# Side-chain replacements in a minibinder against a DUF4145 protein

The target is a bacterial DUF4145 domain-containing protein, and the sequence used here may be a single domain of it. Its site is a set of helices and adjoining loops that mix nonpolar and charged side chains.

Target sequence: MHLSLEDFCELVKGLEKTNAEKALALLWYHDRKQPDLAMSAGQLTRLLGDHHIGTANSTALAGAIRRTRLASERTAGFSLKPGSRKLIRDWLPSHLEGVQPVMDHASGFLPEAVWRSNRGYVEAVCRELNGCFRAAFYNSAAVMLRRLLETLIIEAYEHLGRENEIRDAGGNYFMLVDLVERACGEKGHAGLNLGRDAKAALKEARQIGNWAAHARRFIAHASDLTKLQSGARLVVQELIQIAGIGR

The binder has 71 residues and faces the site with two helices.

Starting design: MMTRREQLEKIFHQVQSVEEQVNDMLDEGDLGKIDRPFLGQILISLFVAMDELENAVEYNKKKEEAEKKRS

All structures and binding outcomes here are computed rather than measured. Each trial makes one or more replacements in the running best and is compared with it.

## Helix 2 and the surface around target R147

Trial 1, E54→D, gives a better predicted binder. Both acids form a salt bridge with target R147 and sit near the like-charged E150. The shorter aspartate gives up backbone hydrogen bonds to target L176 and V177 but rests against R147 while still touching M175, which suggests a more comfortable fit. D54 is carried forward.

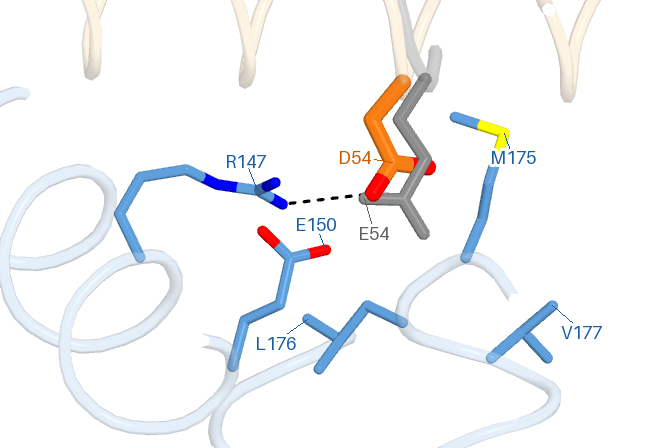
E54→D beside target R147, E150, M175, L176 and V177, with the old side chain gray, the new one orange and target residues blue. The close-ups each come from a single predicted structure, whose polar contacts are dashed; the discussion ignores those that don't recur across predictions.

Trial 2 combines Q16→N and F47→S, and computed binding goes down sharply. In the running best, Q16 on helix 1 only grazes the target, while F47 lies against target V125 and R147. The variant cannot be placed reliably, so its contacts are unknown. Losing the large nonpolar ring is the likelier cause, though neither replacement is tested alone.

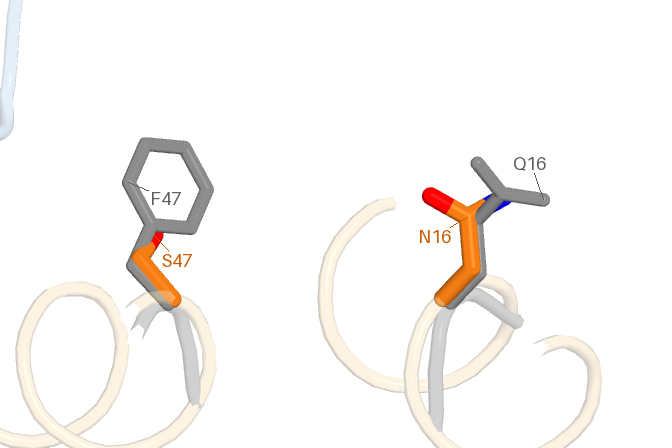
F47→S and Q16→N, with the old binder laid onto the new pose and no target residue near enough to draw.

Trial 3, F47→T with D54→K, is expected to be a much weaker binder. No dependable pose emerges. Threonine offers far less surface than the ring, and lysine puts a positive charge where aspartate pairs with target R147, so either could be responsible.

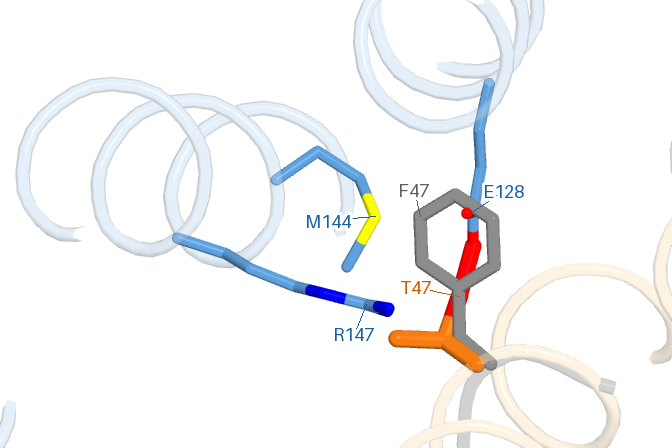
F47→T near target E128, M144 and R147, with the old binder laid onto the new pose.

With F47→I and E58→W in trial 4, the modelled interface deteriorates badly. Its geometry is uncertain. Isoleucine stays nonpolar but branches close to the backbone, while tryptophan cannot reproduce the salt bridge from E58 to target R206 and may also forfeit the hydrogen bond to N210. The two effects cannot be separated.

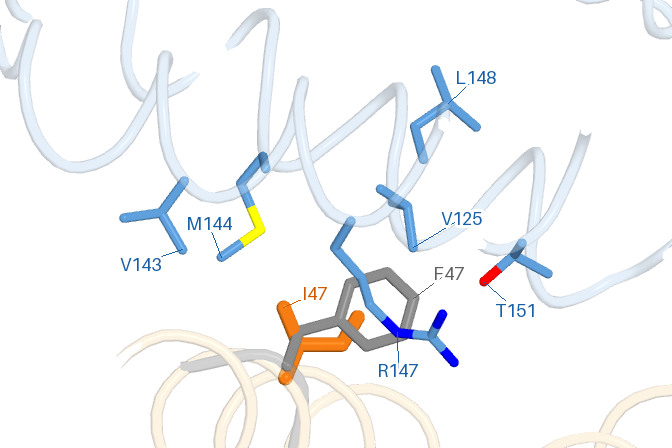
F47→I among target V125, M144, R147 and L148.

Trial 5, K62→E, leaves computed binding about the same. The lysine hydrogen-bonds to the backbone of target A212, whereas glutamate merely brushes A212 and A213. That peripheral bond appears to matter little, and the running best keeps K62.

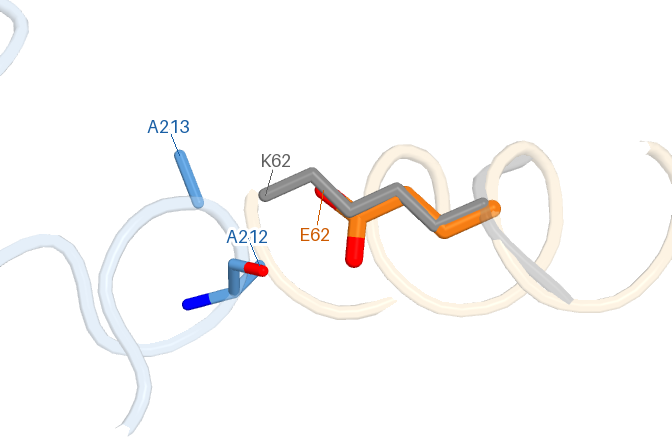
K62→E beside target A212 and A213.

Trial 6 pairs I44→L with D54→Q and yields a far poorer predicted binder. I44 normally nestles against target V125, E128 and M144, but the variant has no trustworthy pose to compare. Leucine's different branching may spoil that fit, and neutral glutamine cannot form the salt bridge to target R147.

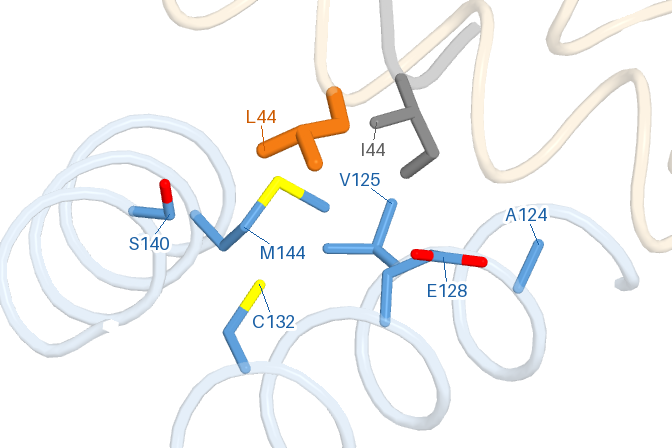
I44→L near target A124, V125, E128 and M144.

In trial 7, D54→Y alone sends computed binding steeply down. The binder has no well-defined placement. Presumably a bulky, uncharged ring is ill suited to the spot between target R147 and M175 that the small acid occupies.

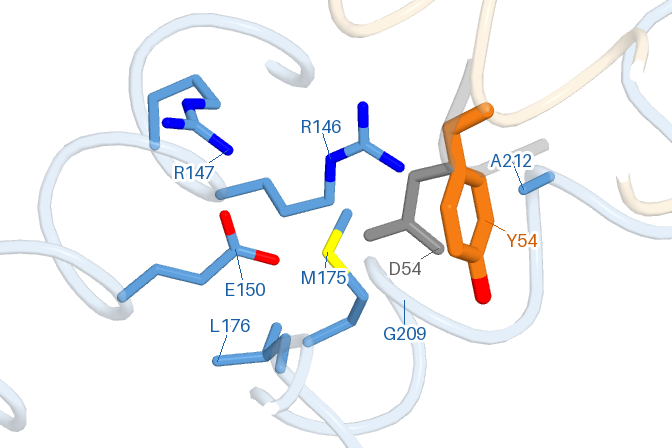
D54→Y with target R147, E150, M175 and L176.

## The surface around target T151 and M175

Trial 8, E19→M on helix 1, improves the modelled interface. Both side chains only skim target T151, so direct contacts explain little. Methionine may be easier to shield from water than a charged glutamate. Elsewhere, binder F47 gains contact with target M144, binder D24 loses its salt bridge to target R119, and binder E20 approaches the like-charged target E158. M19 joins the running best.

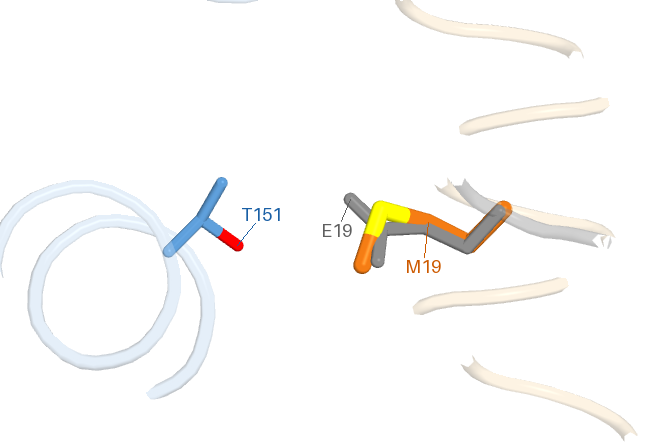
E19→M next to target T151.

Trial 9, F12→Y on helix 1, is a poorer predicted binder. The ring stays on target M175, and its new hydroxyl hydrogen-bonds to target R147 and E150, but binder D54 no longer packs against R147. The added bonds may not repay the cost of burying a hydroxyl and disturbing that arrangement.

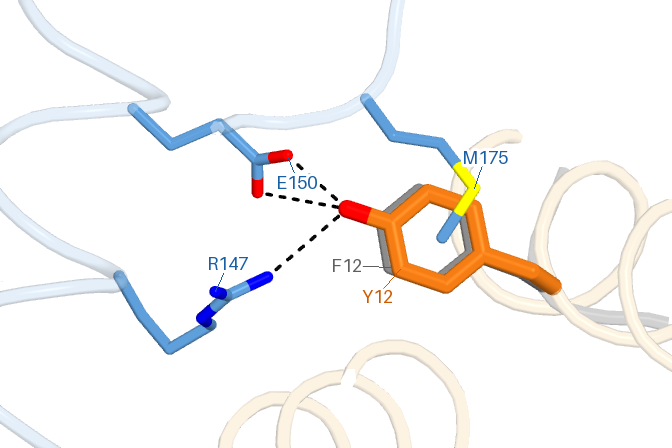
F12→Y beside target R147, E150 and M175.

Trial 10, D54→E, restores the starting residue and is expected to bind much more weakly. The backbone hydrogen bonds to target L176 and V177 return and the salt bridge stays, but the packing against target R147 goes. As in trial 1, side-chain length seems to matter even when the charge is unchanged.

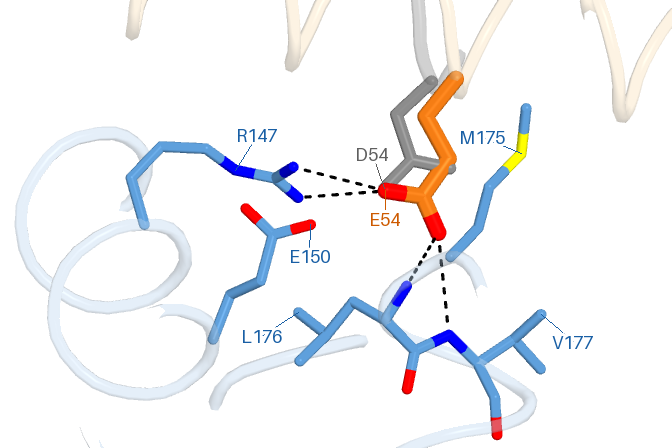
D54→E with target R147, E150, M175, L176 and V177.

## Both helices and the neighbouring target loops

Trial 11 makes M19→N and G40→M, and the modelled interface deteriorates severely. Beforehand, M19 lightly touches target T151, and G40 on helix 2 just reaches target A124. Afterwards, the pose is too uncertain to read. Methionine may crowd a place where glycine leaves room, or asparagine may be too polar for position 19.

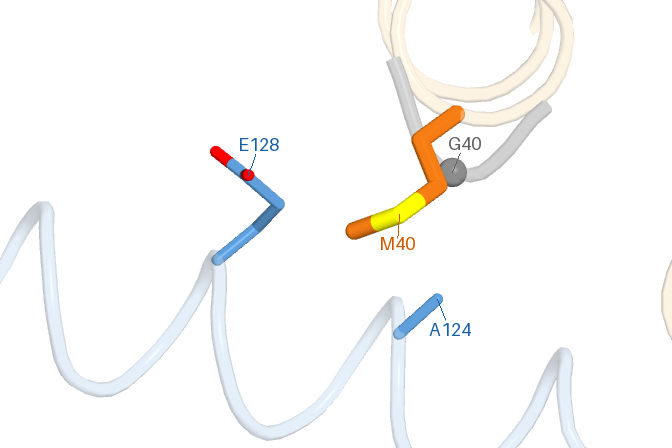
G40→M near target A124 and E128.

Trial 12, E20→F with K62→E, is expected to be a stronger binder. On helix 1, an acid near target E158 gives way to a ring lying against target I154 and Y173, trading likely repulsion for nonpolar contact. Binder D24 regains its salt bridge to target R119, and binder F47 reaches target L148. Position 62 hardly touches the target with either residue, and K62→E alone makes little difference in trial 5, so F20 probably supplies the gain. Both replacements are carried forward.

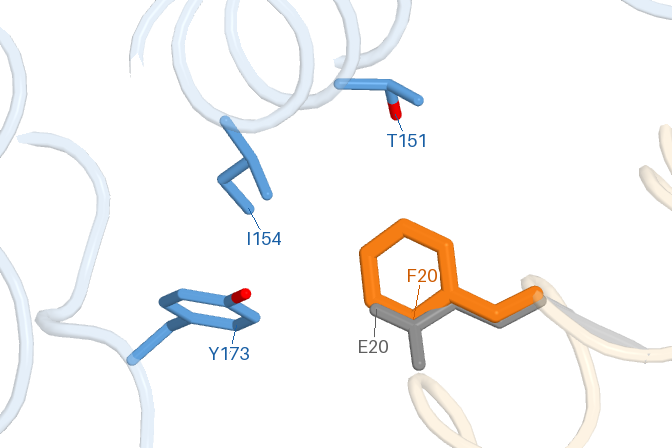
E20→F beside target T151, I154 and Y173.

After F47→L in trial 13, computed binding is essentially unchanged. Leucine keeps the contacts with target V125 and R147 but not those with M144 and L148, and binder D54 loses its packing against R147. A sizeable nonpolar side chain seems sufficient here, even without a ring. The running best retains F47.

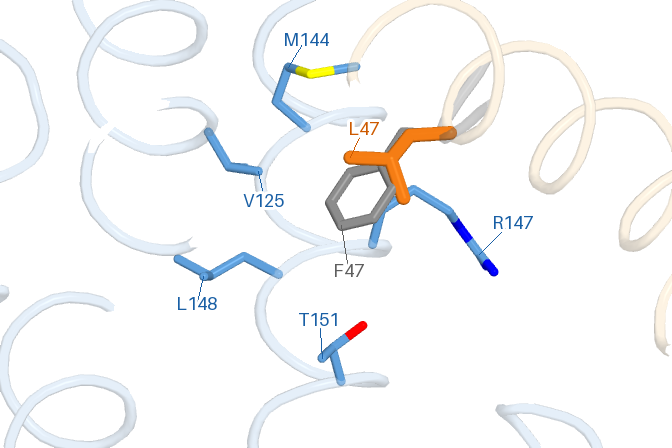
F47→L among target V125, M144, R147 and L148.

Trial 14, D27→E on helix 1, lowers computed binding. Glutamate still touches target R119 and hydrogen-bonds to the backbone of G120, but neither it nor binder D24 forms a salt bridge with R119. Binder F47 also loses contact with target L148. The extra methylene probably misaligns the charges at this loop.

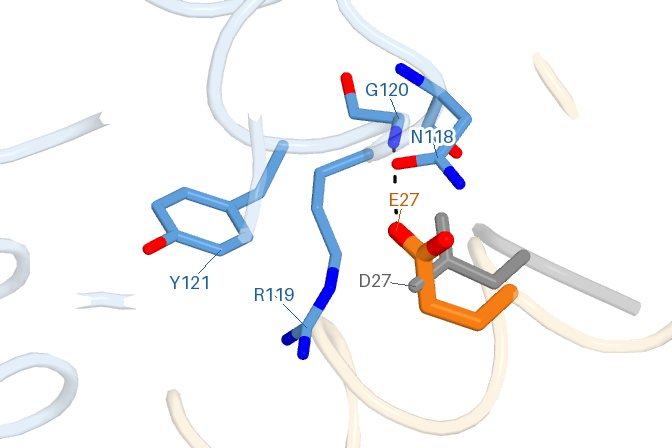
D27→E beside target N118, R119, G120 and Y121.

Trial 15, N55→W on helix 2, gives a comparable predicted binder. Asparagine sits at the fringe of target N210, W211 and A212, and tryptophan settles against A212. The added bulk apparently buys little at this edge, so N55 stays.

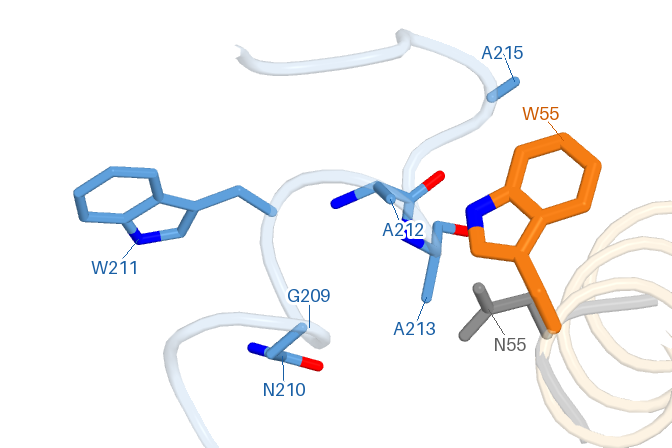
N55→W near target N210, W211 and A212.

Trial 16 combines H13→N and N23→W on helix 1 and is a much poorer predicted binder. N13 still touches target N172 but lacks the histidine's hydrogen bond to the backbone of Y173. W23 keeps contact with target Y121, reaches T151 and hydrogen-bonds to E155. Meanwhile, binder D24 loses its salt bridge to target R119, and binder D27 its bond to target G120. The large ring may displace those loop contacts, though the loss at position 13 could also contribute.

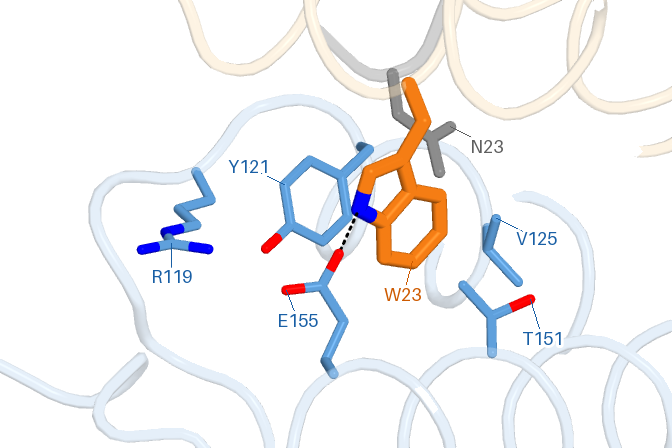
N23→W among target R119, Y121, T151 and E155.

## The whole interface

The overall best is the trial 12 design, carrying E19→M, E20→F, E54→D and K62→E. It is a far better predicted binder than the start, and its interface is modelled with confidence.

Final design: MMTRREQLEKIFHQVQSVMFQVNDMLDEGDLGKIDRPFLGQILISLFVAMDELDNAVEYNKEKEEAEKKRS

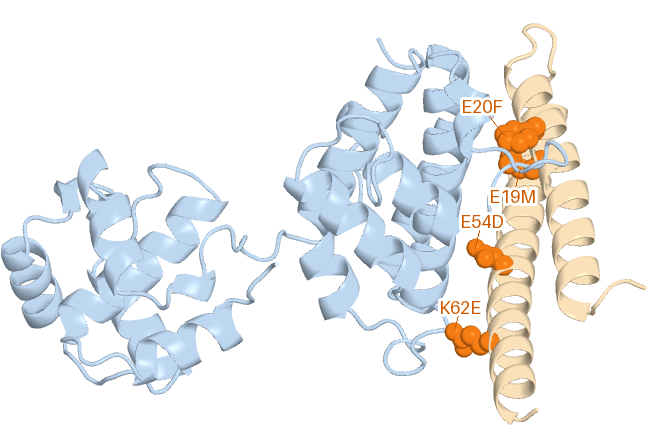
The final complex, with the target pale blue, the binder pale orange and side chains that differ from the start as orange spheres.

The predictions favor a nonpolar centre. Binder L43, I44 and F47 together cover target Y121, V125 and M144, and leucine serves about as well at 47. On helix 1, they favor methionine at 19 by target T151, phenylalanine at 20 against target I154 and Y173, and phenylalanine over tyrosine at 12 on target M175.

Around that centre, they favor acids facing the target's arginines, with aspartate preferred to glutamate at 54 (target R147) and 27 (target R119). Binder D24, D51 and E58 also form modelled salt bridges, though none is tested alone. Positions 55 and 62 tolerate the replacements tried.

The predictions argue against longer or bulkier residues at 54. Less certainly, because the evidence comes from paired replacements, they also disfavor small polar residues at 47 and large side chains at 23, 40 or 58.